The target is a MerR family transcriptional regulator from Micrococcales.

Target sequence: MSDTLTPQAAAARAGVSLDTLRYYEREGLIGPIARTAGGHRAYDGDDLFWIGLVTCLRDAGLGISELREFTSLLRREGSPADRVAFLQGHRRELHERRARIDLALGVLDEKIAYYREQAGEAPGPGVEGEPGPPSSTA

Starting minibinder: MSRLFGKSGLSKEQRQFLFMFAFIMYLIAQANGKDPRPEFRRFYEAFKEIFGEDPEADRLYERYVA

Folding the sequences together gives this model.
Amino acid sequence: MSDTLTPQAAAARAGVSLDTLRYYEREGLIGPIARTAGGHRAYDGDDLFWIGLVTCLRDAGLGISELREFTSLLRREGSPADRVAFLQGHRRELHERRARIDLALGVLDEKIAYYREQAGEAPGPGVEGEPGPPSSTA
Amino acid sequence: MSRLFGKSGLSKEQRQFLFMFAFIMYLIAQANGKDPRPEFRRFYEAFKEIFGEDPEADRLYERYVA
């Protein structure tokens, strides 16, 4: 007999809220979900697998349109070239994010150096090296 | 896209593409400052339950997630 879970048990197993399960079904990301004779949703092992995958990808930042594109490529509708283009889009996004992080680190380094000078501290390792200030002699 | 595939209906190539992409997104989530380990662990356990042993998936999980 295949085992099924109530909505509450499925949500708990998947680590999501009941509202999230309903959202996934409404948006077509999982399901259709079978019903018991009493009309209550019954989640099986395949449902839990897809809930887990969708949750994992959403937590990583995929939106609905990206999830649908991914599922289309997962089917045999996507050619190898389509898979390359999909992955290159994500690669490009990651490169853009890395550039933003580098920019933020540069600004942070500059502000750290500024406030260290205000406090009378020597420059830290995250900024230019510290030449000794020249001694002032008369 | 309410019914994507039947139970255990993914080919070996499809399941490998799926796992590789989920792993890439796991790394991206970590880079974003999130802790995606609980969600990825649940996904991996379900993946193994449905598809069984997959040496590449198991290697990636053991080396980078476990």
């Amino acid at each position: 007999m295949s085992d099924t879970l109530t909505p509450q048990a499925a949500a708990a197993r998947a680590g999501v809220s009941l509202d999230t399960l309903r959202y996934y079904e409404r948006e077509g990301l999982i399901g259709p979900i079978a019903r018991t004779a009493g009309g209550h949703r019954a989640y099986d092992g395949d449902d839990l697998f897809w809930i887990g995958l969708v949750t994992c990808l959403r937590d990583a930042g995929l939106g609905i349109s990206e999830l649908r594109e991914f599922t289309s490529l997962l089917r045999r509708e996507g050619s190898p070239a389509d898979r390359v283009a999909f992955l290159q889009g994500h690669r490009r996004e990651l490169h853009e994010r890395r550039a933003r992080i580098d920019l933020a680190l540069g600004v942070l380094d500059e502000k750290i150096a500024y406030y260290r000078e205000q406090a009378g501290e020597a420059p830290g390792p995250g900024v230019e090296g510290e030449p000794g200030p020249p001694s002032s002699t008369a | 896209m309410s019914r994507l595939f039947g139970k255990s209906g993914l080919s070996k190539e499809q399941r490998q593409f799926l796992f590789m992409f989920a792993f890439i997104m796991y790394l991206i989530a970590q880079a974003n400052g999130k802790d995606p380990r609980p969600e990825f662990r649940r996904f991996y356990e379900a993946f193994k339950e449905i598809f069984g042993e997959d040496p590449e998936a198991d290697r990636l999980y053991e080396r980078y997630v476990a």

Nothing was measured in a lab: every structure and outcome here was computed by prediction.

The first variant was E13Q/A31D. Binder E13 had formed a salt bridge with target R83, and the backbone of A31 had hydrogen-bonded to target R97. The pair left predicted binding neither stronger nor weaker, so the starting design remained the baseline. Both new residues only grazed their arginines, and binder N32 lost its hydrogen bond to target R97, suggesting that these polar links were dispensable.

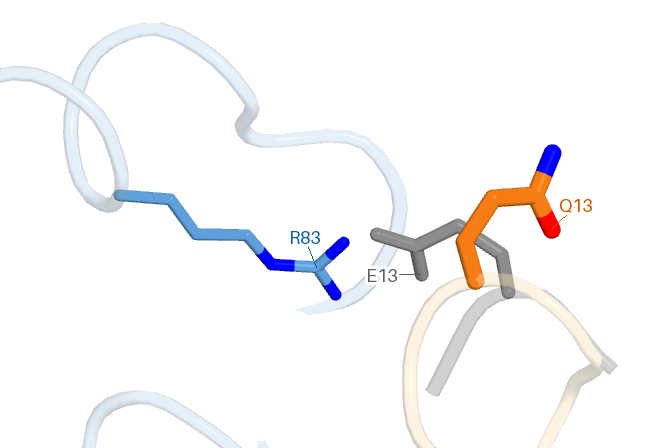
E13Q beside target R83, with the old side chain gray, the new one orange and the target blue. The close-ups each come from a single predicted structure, whose polar contacts are dashed; only those that persist from model to model count as bonds in the text.

F47Y altered a ring in the binder's second helix that rested on target F49. This variant's predicted affinity matched the baseline, and it was not kept. Tyrosine made the same contact, so its hydroxyl apparently added little.

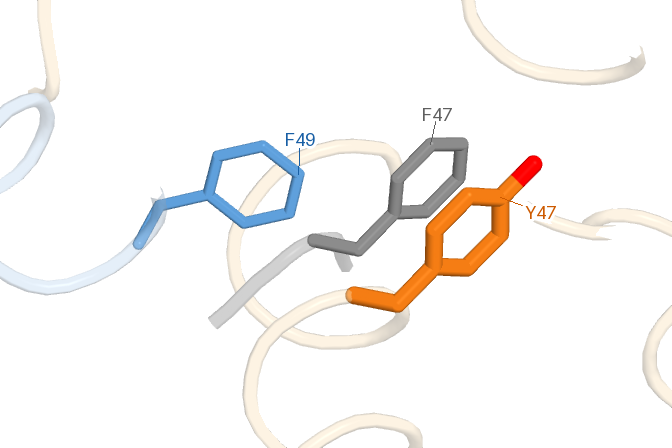
F47Y beside target F49.

E39R, in the same helix, replaced a glutamate lying against target D59, another negative charge. With the baseline as reference, predicted affinity increased, and E39R was carried forward. The arginine formed a salt bridge with D59, packed against target T55 and C56, and hydrogen-bonded to the backbone of target A14 and G15. Relief of charge repulsion was a likely reason, whether or not the new bonds added much.

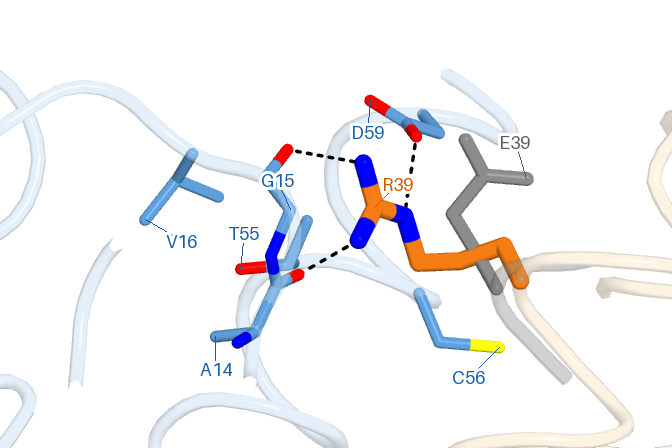
E39R with target A14, G15, T55, C56 and D59.

Next came N32L/P36M/I50L. Binder N32 had brushed target R97, P36 had no steady partner, and I50 had touched target G45. The prediction was an improvement over the baseline, and all three were kept. L32 remained peripheral, M36 settled against target C56, D59 and A60, and L50 met target F49. Extra nonpolar packing may have helped, though no single substitution could be credited.

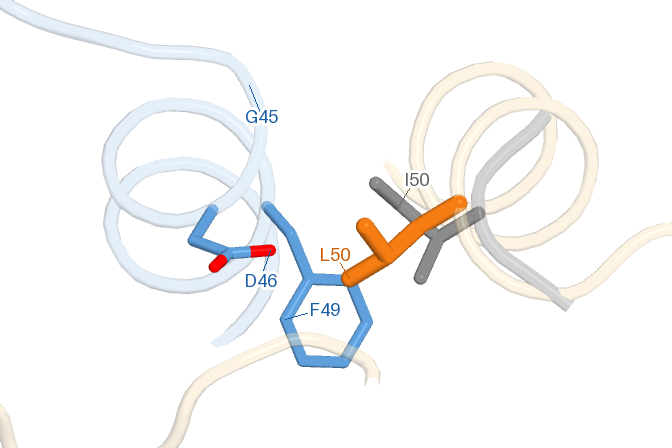
I50L with target G45, D46 and F49.

In F17R/A29Y/A46Y, the first helix gave up a phenylalanine nestled among target F70, L73, L74, R83 and L87. Binder A29 had touched target A60, and A46 had grazed target F49. The binder carrying these substitutions was predicted to underperform the baseline by far and was discarded. It could not be placed reliably on the target. Burying a charge or crowding the alanine sites could each have been responsible.

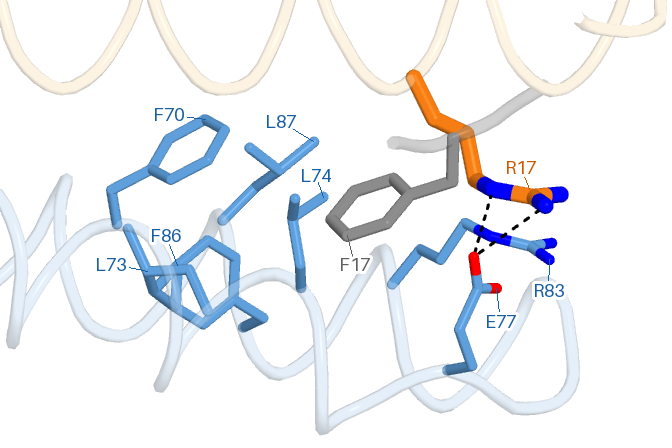
F17R with target F70, L73, L74, R83 and L87.

L10I/E13S changed a loop leucine lying on target W50 and the glutamate paired with target R83. Together they made the binder more potent in the prediction and entered the baseline. I10 still lay on W50, while S13 traded the salt bridge for a hydrogen bond. These similar contacts did not explain the gain.

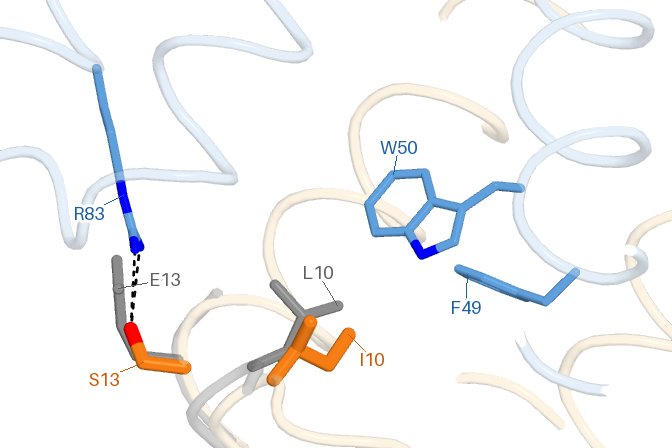
L10I and E13S with target F49, W50 and R83.

L32V/M36W/R42H involved both helices. Binder L32 had skimmed target R97 and I101, and M36 had covered target C56, D59 and A60. R42 had touched target A14 and hydrogen-bonded to the backbone of target R13. This variant's predicted affinity fell far below the baseline, and it was dropped. No dependable bound structure emerged. Tryptophan may have been too bulky, but the other substitutions could not be ruled out.

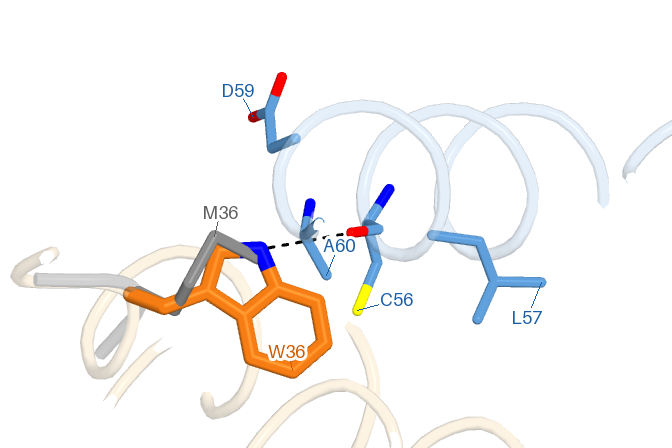
M36W with target C56, L57, D59 and A60.

L4E/S13Q/F43W followed. In the binder's loop, L4 had touched target W50 and R75 and shared a backbone hydrogen bond with target G31. S13 had bonded to target R83, and F43 had lain across target F49, G52, L53 and C56. Against the baseline, computed affinity decreased, so none was kept. E4 retained only R75, Q13 hardly reached R83, and W43 lost C56 while gaining a hydrogen bond to the F49 backbone. Any of these losses might have outweighed that bond.

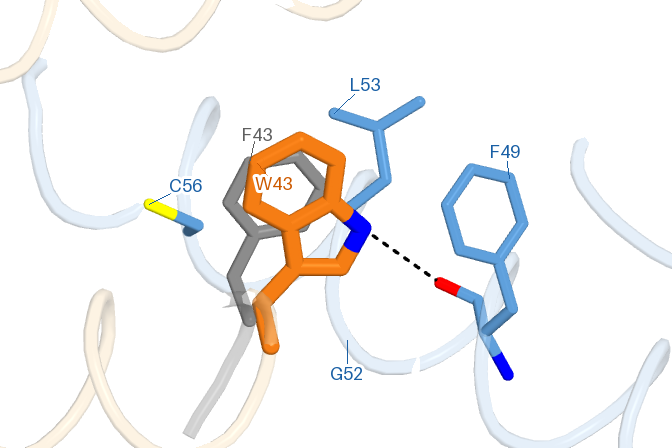
F43W with target F49, G52, L53 and C56.

Q14Y replaced a first-helix glutamine that hydrogen-bonded to the backbone of target L74 and touched target E77. The predicted result was a decline from the baseline, and glutamine stayed. Tyrosine contacted target L74, E77 and R83 and bonded to the backbone of target G78, but binder F40 came away from target C56. The large ring may have shifted how the binder sat.

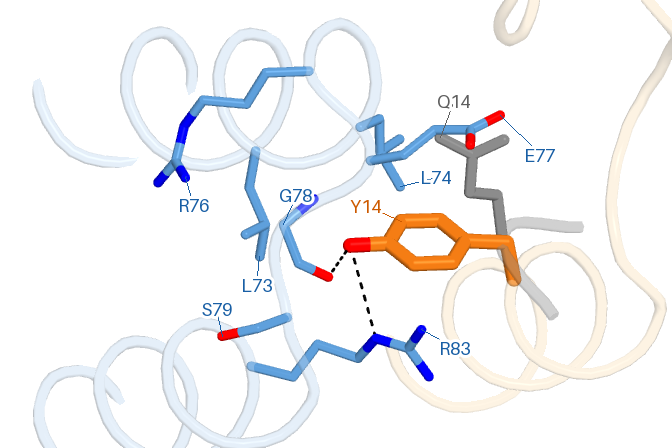
Q14Y with target L74, E77, G78 and R83.

F47Y was then tried on the updated baseline, where the phenylalanine still rested on target F49. The binder carrying it matched the baseline in predicted binding and was set aside. The ring contact survived, and a new salt bridge from binder K7 to target D44 brought no evident benefit.

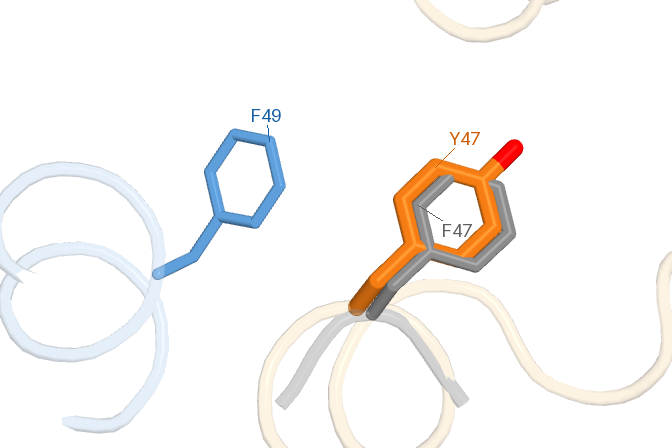
F47Y next to target F49.

M25F/R39Q changed a first-helix methionine lying against target L57, A60, L62 and H90, along with the arginine bridging to target D59. The pair rendered the binder far less potent in the prediction and was rejected. F25 kept the same neighbors, and Q39 made only a hydrogen bond to D59. Binder F17 lost target F70 and L73, and binder F21 lost target L62. The rigid ring may have disturbed nearby packing, although its effect was not isolated.

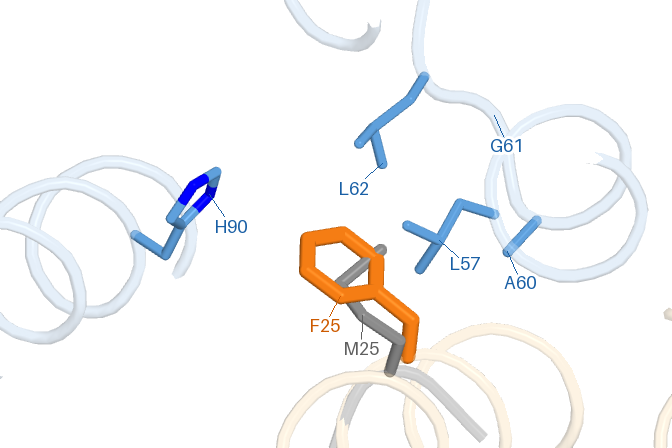
M25F with target L57, A60, L62 and H90.

M25Q alone altered the same methionine on that largely nonpolar patch. This variant's predicted affinity was level with the baseline, and methionine stayed. Glutamine held on to target L57 and L62 but not A60 or H90, suggesting that a flexible chain of similar size was enough.

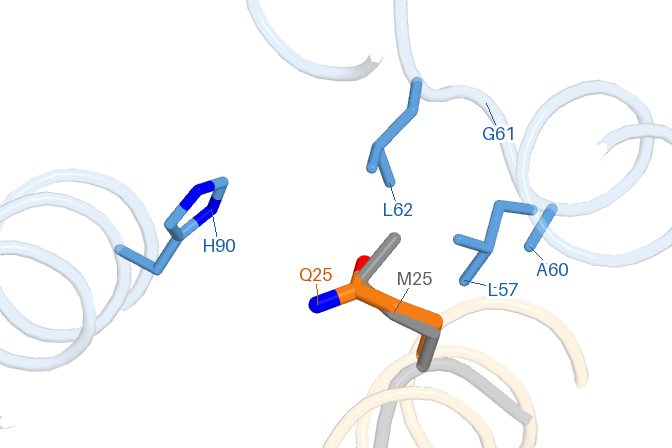
M25Q with target L57, A60, L62 and H90.

Q14T/R39L removed the glutamine bonded to target L74 and the arginine bonded to target A14, G15 and D59. Relative to the baseline, modelled affinity was maintained, and neither was adopted. T14 touched target L74 and hydrogen-bonded to target E77 and R83, and binder S11 also bonded to E77. L39 leaned on target T55 and D59. Either the new bonds compensated, or the arginine's bonds mattered little.

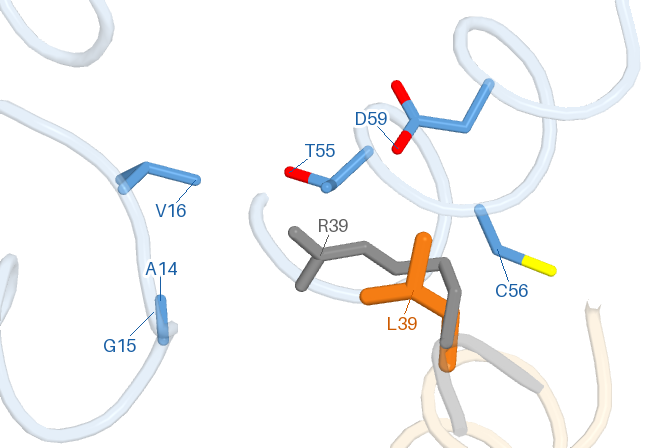
R39L with target A14, G15, T55, C56 and D59.

R39P changed only that arginine, the partner of target D59. The prediction showed no real departure from the baseline, which kept R39. Proline scarcely reached target C56 and D59, so the earlier gain from E39R probably owed more to removing the glutamate than to adding a salt bridge.

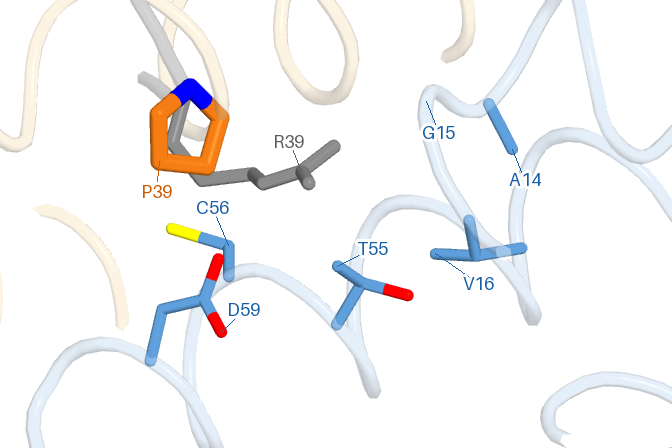
R39P with target A14, G15, T55, C56 and D59.

L4F/G6S lay in the binder's opening loop, where L4 had contacted target G31, W50 and R75, and G6 had brushed target D46. The binder carrying both was predicted to bind about as well as the baseline and was not retained. F4 touched only R75, and S6 stayed marginal, hinting that this stretch contributed little.

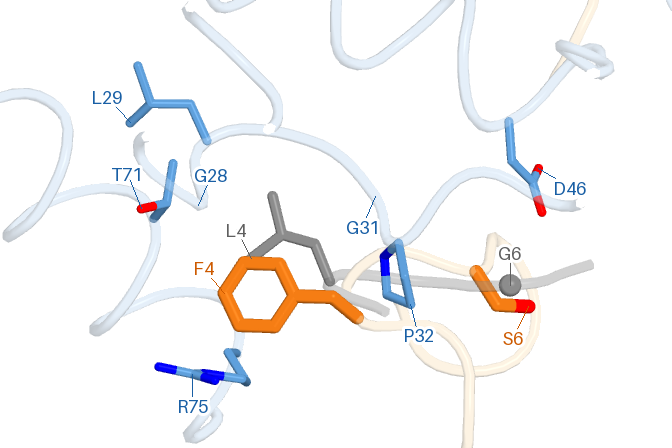
L4F and G6S with target G31, D46 and R75.

L18A shortened a first-helix leucine set among target F49, L53, F70 and L74. It rendered the binder more potent in the prediction and joined the baseline. Alanine retained all of those but F70. Binder G9 gained a backbone hydrogen bond to target D46, and binder I10 gained packing against target D46 and F49, although binder F47 left F49. The smaller residue perhaps let the helix and loop settle more comfortably.

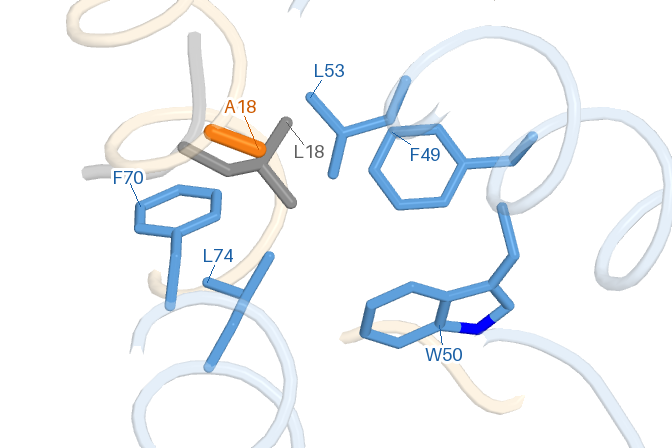
L18A with target F49, W50, L53, F70 and L74.

F17V shortened the neighboring residue, whose ring spanned target F70, L73, L74, R83 and L87. Compared with the baseline, predicted affinity decreased, and phenylalanine stayed. Valine reached only L74, while binder A18 lost target L74 and binder F40 lost target C56. Valine was probably too small to fill this hydrophobic site.

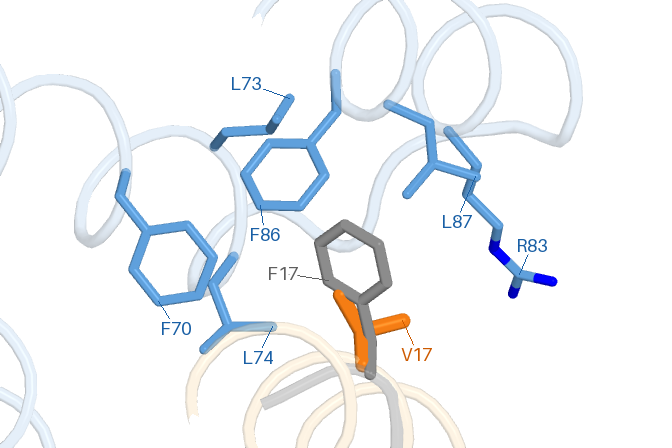
F17V with target F70, L73, L74, R83 and L87.

The best design carried L10I/E13S/L18A/N32L/P36M/E39R/I50L and was predicted to bind far better than the starting design.

Final sequence: MSRLFGKSGISKSQRQFAFMFAFIMYLIAQALGKDMRPRFRRFYEAFKELFGEDPEADRLYERYVA

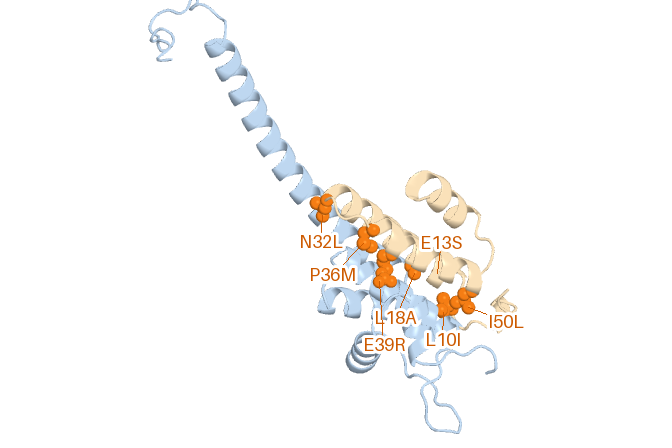
The final complex, with the target pale blue, the binder pale orange and side chains that differ from the start as orange spheres.

Overall, the predictions favored a hydrophobic core with carefully matched side-chain sizes. Binder F17 and F21 covered the surface around target F70, and binder F43 lay across target F49, G52, L53 and C56, though F21 was never varied. Position 17 favored its aromatic ring over valine, position 18 favored alanine over leucine, and position 25 accepted flexible methionine or glutamine. Binder I10, S13, L32, M36 and L50 were supported only in combination.

At the polar edges, the predictions favored glutamine over tyrosine at binder position 14 and no negative charge at position 39, facing target D59, where arginine served but was not essential. They argued against shrinking F17 and, less certainly because other substitutions came along, against a charge at 17 or bulkier aromatic rings at binder positions 25, 29, 36, 43 and 46.